The starting design is a 90-residue helical minibinder modelled against the bacterial UPF0178 protein KDA51_02810. The complexes described here and the effects on binding are all computed predictions, not measurements.

Target sequence: MKVWIDADAAPWEVKETVFRAARRLKFETVMVANSSLALPPNAPTVSMVTVAAGANIADRYIVTHSQPGDLVITADIPLAAELVAKQVMVVDPRGDEHTADNIQSRLSMRDFLDGMRGAGTLSGGARPYDNRDKKKFAAVLDRYLAKAHSSSVTRKKTSSNDPDSA

Starting binder sequence: SEQAKQEEEMTEGVEMFFEVLEKAPNAREAIKGLKKVLKKAKHELMKEILREYIKFIKRNIKKNFSKMYYKKMAYKIGMKAAKKYIAENQ

Backbone model:
Amino acid sequence: MKVWIDADAAPWEVKETVFRAARRLKFETVMVANSSLALPPNAPTVSMVTVAAGANIADRYIVTHSQPGDLVITADIPLAAELVAKQVMVVDPRGDEHTADNIQSRLSMRDFLDGMRGAGTLSGGARPYDNRDKKKFAAVLDRYLAKAHSSSVTRKKTSSNDPDSA
Amino acid sequence: SEQAKQEEEMTEGVEMFFEVLEKAPNAREAIKGLKKVLKKAKHELMKEILREYIKFIKRNIKKNFSKMYYKKMAYKIGMKAAKKYIAENQ
């Protein structure tokens, strides 16, 4: 399982939370950006992919290279729909999970709200990213990572476990 | 901010609305679910959208519309209500 982030789009709090988890759990993380970013020390499983600048070049890279069972962190609901369709897990920076069961509702809701903003009924003022968002995202990330780690450990045959050491 | 709070209230209402539309097995169950959403809705525009959409379903309860058509009509009814809301609150 790889974790993918558009590093130019993601809040710094989200990147920091992922880096902390990658240090602890050693899962591969791919940061996609149009410029070089300093990678965190002591996180050897975090890597950088630099892409050309452009409106959706990072998105195209993530869709092309992500695989079933990978996790992508994005707020872009149309991108989330593409990823969910190929069995890639998707979580937004505020901890909202996008799944096969909810993605069509999420697309309809997004299109509807965009229409309301276009009509002038909503200002489009998003609330600031806060500690509640950070805690929710961290909890959701931990659940996905724990499930993947548990599956990896369970796939190892129990013969690798020494019963008298338990 | 007051703008962020109103957007949150609208978003909550829209989420409940489309959740009912996605999950309801038939028009009668959709009406029941949407009436519950209407009771919970906080944003006045969302309340108006729900009232107009419930009227649409009731008037067409014997029609066999696709789920895509019900979603398309949600957009049309929402945009009509939004234009009226703006005209009344300018």
């Amino acid at each position: 399982m790889k974790v993918w982030i558009d590093a130019d789009a993601a809040p710094w709090e989200v990147k920091e939370t992922v880096f902390r988890a990658a240090r602890r759990l050693k899962f591969e993380t791919v940061m996609v950006a149009n410029s070089s970013l300093a990678l965190p020390p002591n996180a050897p499983t975090v890597s950088m992919v630099t892409v050309a600048a452009g409106a959706n070049i990072a998105d195209r890279y993530i869709v092309t290279h992500s695989q079933p069972g990978d996790l992508v962190i994005t707020a872009d609901i149309p991108l989330a729909a593409e990823l969910v369709a190929k069995q890639v897990m998707v979580v937004d920076p505020r901890g909202d999970e996008h799944t096969a069961d909810n993605i069509q509702s999420r697309l309809s809701m997004r299109d509807f709200l965009d229409g309301m903003r276009g009509a002038g009924t909503l200002s489009g003022g998003a609330r600031p990213y806060d500690n509640r968002d950070k805690k929710k995202f961290a909890a959701v990330l931990d659940r996905y990572l724990a499930k993947a780690h548990s599956s990896s450990v369970t796939r190892k045959k129990t013969s690798s476990n020494d019963p008298d050491s338990a | 901010s007051e703008q962020a709070k109103q957007e949150e209230e609208m978003t909550e209402g829209v989420e409940m609305f489309f959740e009912v539309l996605e999950k309801a097995p038939n028009a009668r169950e959709a009406i029941k679910g949407l009436k519950k959403v209407l009771k919970k809705a906080k944003h006045e525009l969302m309340k108006e959208i729900l009232r107009e959409y419930i009227k649409f379903i009731k008037r067409n309860i014997k029609k066999n519309f696709s789920k895509m058509y019900y979603k398309k009509m949600a957009y049309k009814i929402g945009m009509k209500a939004a234009k009226k809301y703006i005209a009344e609150n300018q």

The binder rests its first, third and fourth helices against a target helix and the loop that follows it. Binder residues Val14, Phe18, Ile49 and Tyr75 surround the target's Phe112, while Met10, Met79 and Ala82 gather around the target's Met116. Along the loop, the binder's Leu45 and Ile86 meet target Thr121, and its Glu7 reaches target Gly124.

## Round 1: position 18

What does F18D do to the starting design?

Predicted affinity falls sharply. The binder's Phe18 lies against target Ser108, Met109 and Phe112, and with aspartate there the binder has no reliable placement. A short, charged side chain probably cannot replace a ring on this largely nonpolar patch.

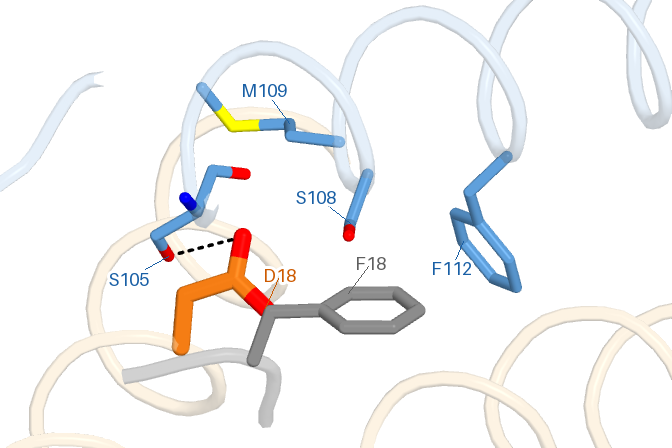
F18D is shown with the old side chain in gray, the new one in orange, and target Ser105, Ser108, Met109 and Phe112 in blue. The close-ups each come from a single predicted structure, whose polar contacts are dashed; the description keeps to bonds found in a majority of the models.

## Round 2: position 82

How does A82R, in the fourth helix, fare?

It ranks far below the starting design. The binder's small Ala82 touches target Met116, whereas the arginine variant yields no convincing complex. A long, charged side chain is likely hard to fit so close to the methionine.

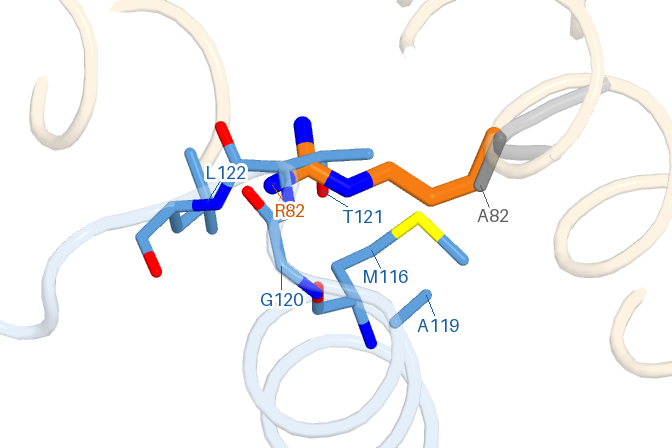
A82R is overlaid on the earlier design's pose, near target Met116, Ala119 and Thr121.

## Round 3: position 18

What happens with F18Q?

This variant is expected to be a much weaker binder than the start. With the ring that covered target Met109 and Phe112 gone, the binder's position becomes uncertain. Glutamine is neutral, so charge alone cannot explain both this result and that of F18D. The lost nonpolar surface is a likelier common cause.

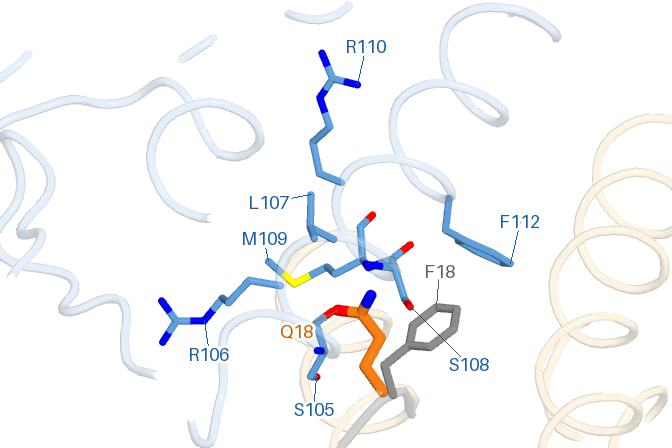
F18Q is placed on the earlier design's pose, beside target Ser108, Met109 and Phe112.

## Round 4: positions 11 and 61

What comes of pairing T11E with I61P?

Predicted affinity is about the same, and the start remains the best design so far. In the first helix, the binder's Thr11 only grazes target Leu113, while Glu11 rests against it and forms a salt bridge with target Arg117. The added contacts bring no evident benefit, perhaps because water competes for the charges. Binder position 61 lies in a loop and makes no lasting target contact as either residue.

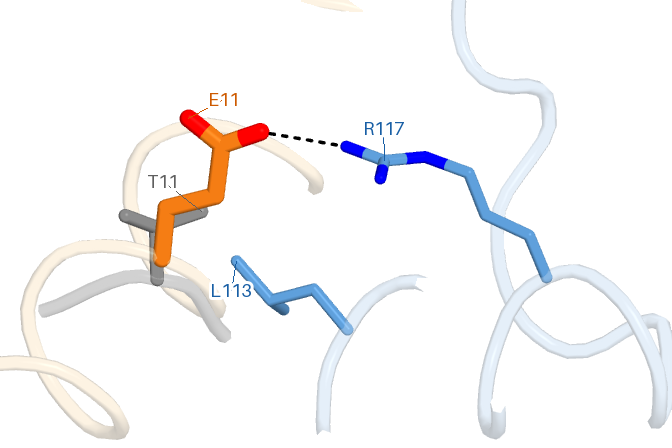
T11E appears with target Leu113 and Arg117.

## Round 5: positions 7 and 18

How does the design respond to E7R together with F18L?

It underperforms the start in silico by a wide margin, and no dependable binding arrangement emerges. Before the changes, binder Glu7 hydrogen-bonds to the backbone of target Gly124, and Phe18 covers the patch around target Phe112. Arginine reverses the charge at the first site, and leucine offers less surface at the second. Either or both could be responsible.

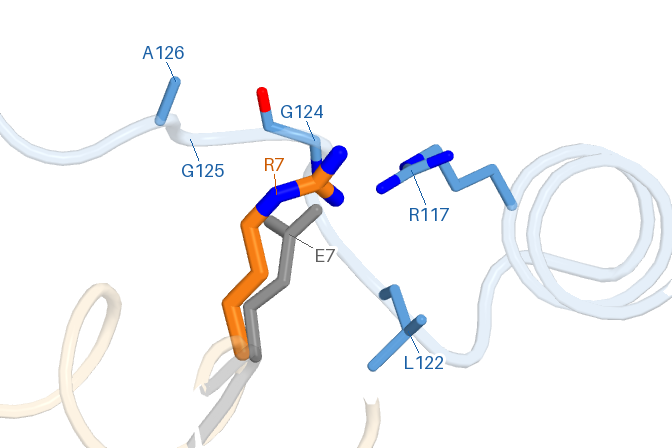
E7R is superimposed on the earlier design's pose, near target Arg117, Leu122 and Gly124.

## Round 6: position 79

Where does M79W rank?

It ranks far lower than the start. In the binder's fourth helix, flexible Met79 lies over target Gly115 and Met116, but the tryptophan variant cannot be placed with confidence. A glycine lets a neighbouring helix come close, which may leave too little room for a large, rigid ring system.

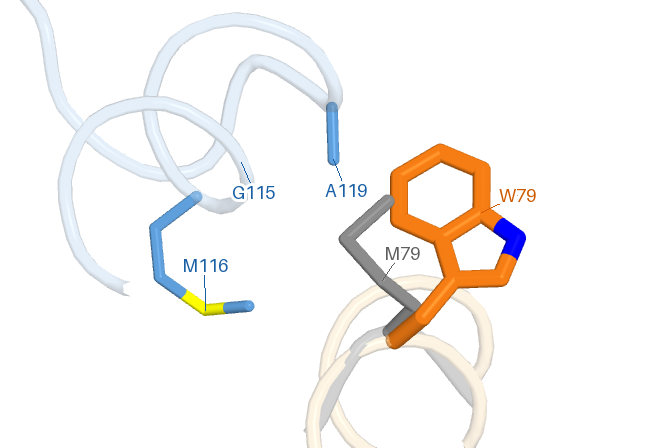
M79W is overlaid on the earlier design's pose, with target Gly115, Met116 and Ala119.

## Round 7: position 7

What is the effect of E7D, which shortens the side chain by one carbon?

Predicted affinity rises, making this the best design so far. Where binder Glu7 bonded to the backbone of target Gly124, Asp7 nestles against target Leu122 and Ser123 and hydrogen-bonds to both the backbone and side chain of that serine. The shorter acid seems to match the loop better, and it has less flexibility to lose on binding. Elsewhere, binder Lys71 gains contact with target Ser108.

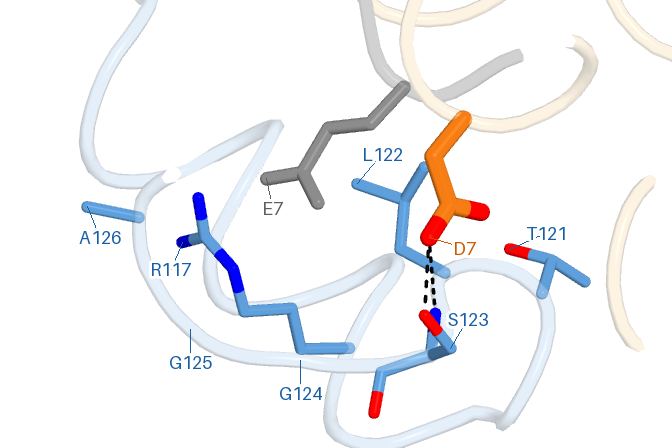
E7D is shown beside target Leu122, Ser123 and Gly124.

## Round 8: positions 7 and 18

What follows when D7F and F18Q are made in the E7D design?

Predicted affinity decreases steeply, and the complex is no longer well defined. Phenylalanine cannot reproduce the side-chain hydrogen bonds from binder Asp7 to target Ser123, and glutamine removes the ring lying on target Met109 and Phe112. F18Q was already very costly alone, so this round says little about Phe7 itself.

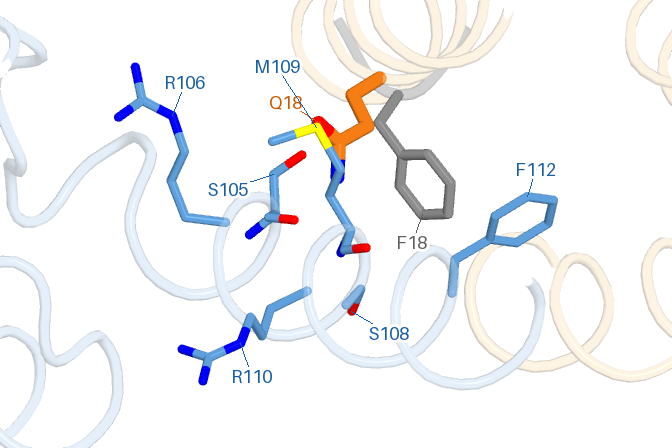
F18Q is laid over the earlier design's pose, near target Ser105, Met109 and Phe112.

## Round 9: positions 15 and 22

How do E15K and E22N, both in the first helix, perform together?

The pair outperforms the E7D design in silico, and both changes are carried forward. Binder Lys15 keeps the contact Glu15 had with target Met109 and adds a salt bridge to target Asp96, though it also approaches the like-charged target Lys136. Binder Asn22 touches target Ser105, as Glu22 did, and adds a hydrogen bond to the backbone of target Asp101. Its amide can donate such a bond, which a charged glutamate cannot.

Binder Glu8 also gains a salt bridge with target Arg132, while binder Gln3 loses touch with target Ser123. Neither change is tested alone, so the credit cannot be divided.

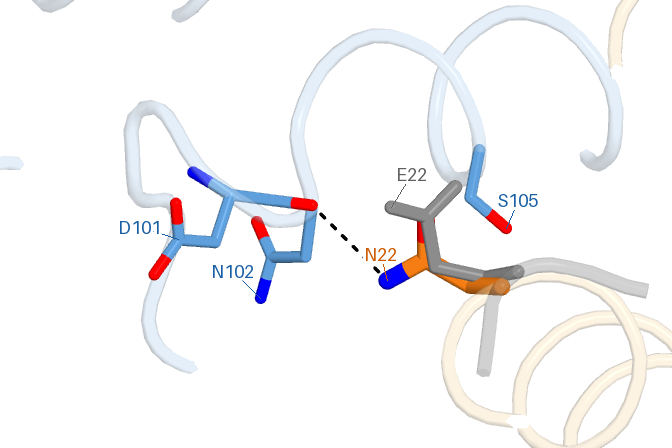
E22N appears with target Asp101, Asn102 and Ser105.

## Round 10: position 79

What does the swap of one nonpolar residue for another in M79L bring?

The variant ranks lower than the best design so far, so Met79 stays. Leucine touches the same target residues, Gly115 and Met116. Elsewhere, binder Phe18 trades its backbone hydrogen bond to target Ser105 for simple contact, binder Lys15 nears the positive target Arg106, and binder Val14 gains contact with target Met109. These shifts give no clear explanation, but together with M79W the result suggests that a slender, unbranched chain suits this site.

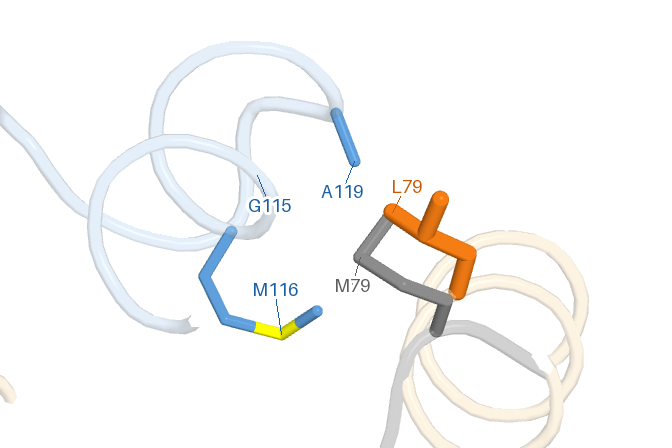
M79L is shown against target Gly115, Met116 and Ala119.

## Round 11: positions 10 and 14

What happens when M10Y and V14Y put two tyrosines in the first helix?

The result is expected to be a far weaker binder than the best design so far. Binder Met10 normally lies against target Met116 and Leu122, and binder Val14 against target Phe112 and Leu113. With the tyrosines, no trustworthy fit is found. Their bulk may crowd the interface, though the two effects cannot be separated.

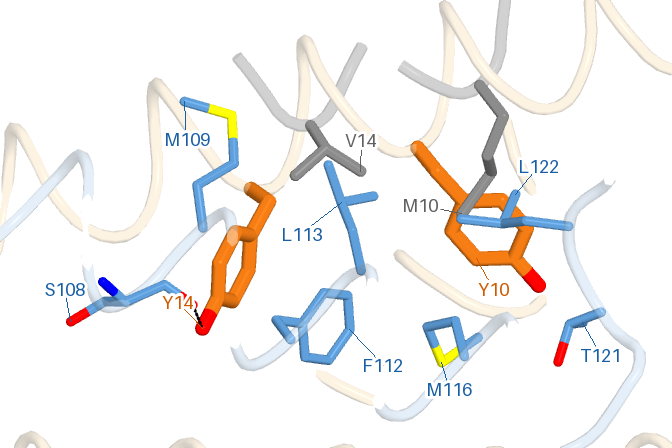
V14Y and M10Y appear with target Phe112, Leu113, Met116 and Leu122.

## Round 12: position 71

How does K71Y, in the fourth helix, compare?

Predicted affinity increases, and Tyr71 joins the best design so far. Binder Lys71 touched target Ser105 and Ser108, and the tyrosine keeps both while extending to target Gln104. A broad ring with a polar tip plausibly suits this polar stretch of helix. Binder Met68 now meets target Gln104 too, while the salt bridge from binder Glu8 to target Arg132 is lost.

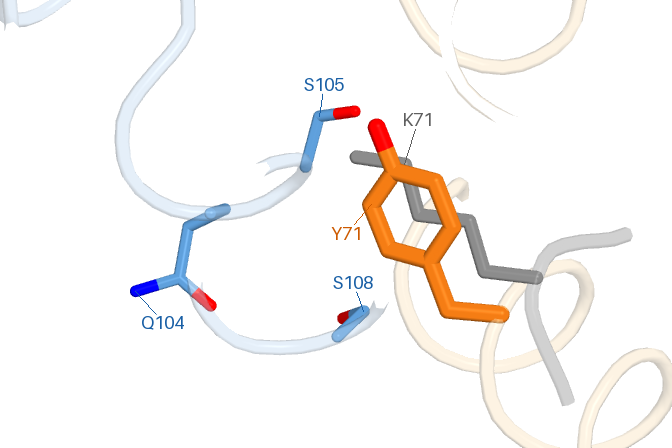
K71Y is shown beside target Gln104, Ser105 and Ser108.

## Round 13: position 11

What does removing a methyl group with T11S do?

The ranking is essentially unchanged, and Thr11 is retained. Threonine and serine both merely brush target Leu113 and Leu122, so the methyl group appears to contribute little.

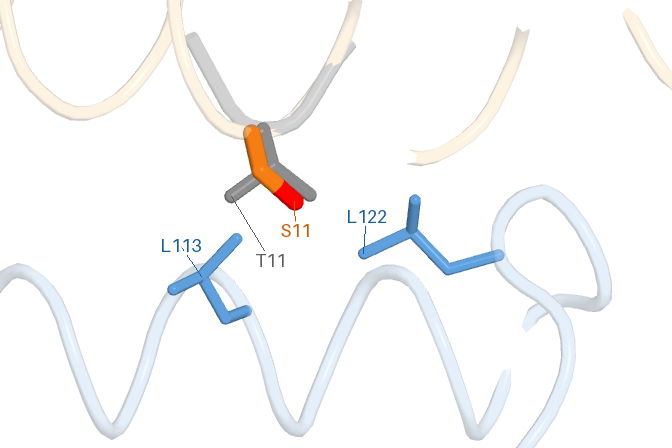
T11S appears near target Leu113 and Leu122.

## Round 14: positions 14 and 49

Where does the combination of V14D and I49V land?

It ranks far below the best design so far, with no settled position on the target. Binder Val14 and the third helix's Ile49 both touch target Phe112, and Val14 also meets target Leu113. Burying an aspartate there would probably be costly, and shortening Ile49 may leave a gap, but neither change is isolated.

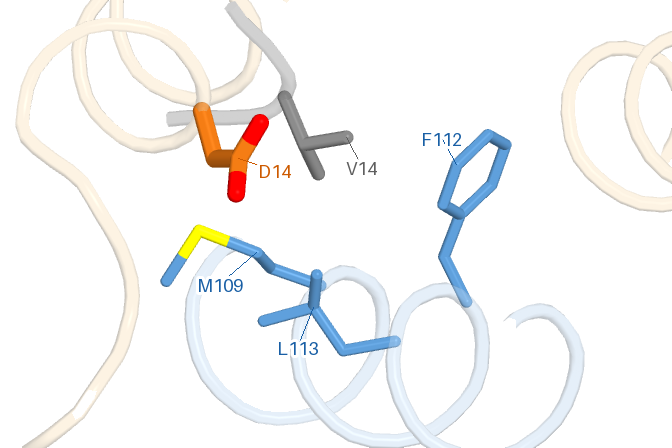
V14D is placed on the earlier design's pose, with target Met109, Phe112 and Leu113.

## Round 15: positions 11 and 68

What is the outcome of introducing two glycines, T11G and M68G?

Predicted affinity holds roughly steady, and the changes are not kept. The binder loses Thr11's faint contact with target Leu113 and Leu122, along with Met68's contact with target Gln104. Neither glycine engages the target consistently, which suggests that both side chains are dispensable.

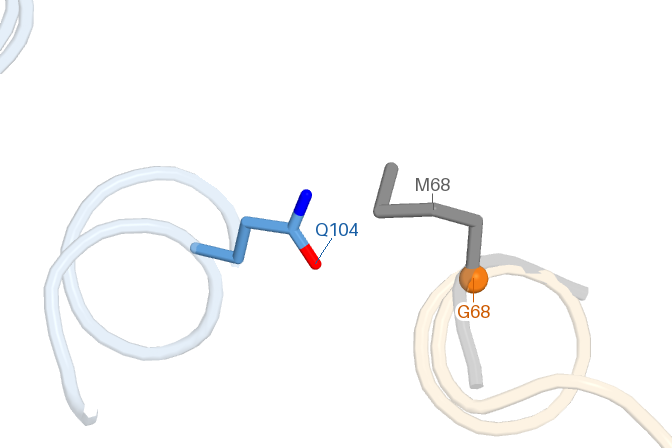
M68G is shown with target Gln104.

## Round 16: position 78

How does the design fare with G78V in the fourth helix?

It greatly underperforms the best design so far in silico, so Gly78 stays. The glycine scarcely reaches target Phe112 and Met116, whereas valine presses on both. However, binder Ala82 loses its contact with target Met116, suggesting that the added bulk wedges the helices apart. New contacts from binder Gln3 to target Ser123 and from binder Asp7 to the backbone of target Gly124 do not compensate.

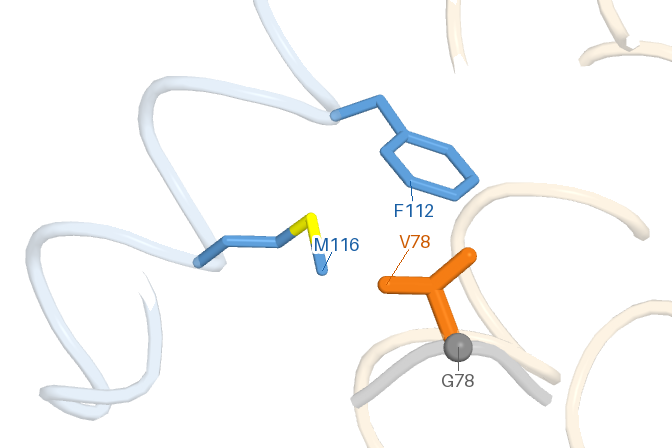
G78V appears beside target Phe112 and Met116.

## The resulting design

The best design overall comes from round 12. It carries E7D, E15K, E22N and K71Y, ranks far higher than the start, and has a confidently predicted interface.

Final binder sequence: SEQAKQDEEMTEGVKMFFEVLNKAPNAREAIKGLKKVLKKAKHELMKEILREYIKFIKRNIKKNFSKMYYYKMAYKIGMKAAKKYIAENQ

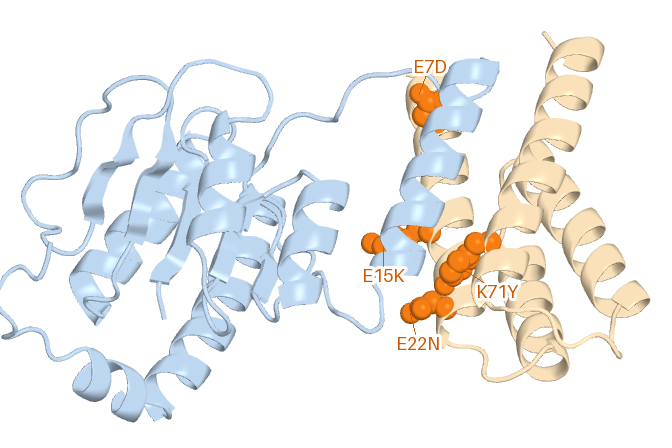
The whole final complex is shown with the target in pale blue, the binder in pale orange, and the side chains that differ from the start as orange spheres.

## What does this target want from a binder?

The predictions favor a closely fitted, largely nonpolar surface around the target's Met109, Phe112, Leu113 and Met116. The binder supplies it with an aromatic Phe18, a compact Val14, flexible Met10 and Met79, and support from Ile49 and Tyr75. Small residues at binder positions 78 and 82 appear to let the helices come close.

Around that core, they favor a short hydrogen-bonding aspartate at binder position 7 for target Ser123, and a tyrosine at 71 over target Gln104, Ser105 and Ser108. Binder Lys15 and Asn22 are favored as a pair. In the final model Asn22 still bonds to the backbone of target Asp101, while Lys15 retains only its contact with target Met109. Binder positions 11, 61 and 68 tolerate the substitutions tried.

The predictions argue against polar or charged replacements for Phe18, added bulk at 78 or 82, and leucine or tryptophan at 79. On the less direct evidence of paired changes, they also disfavor a charge at 14 and large rings at 10 and 14.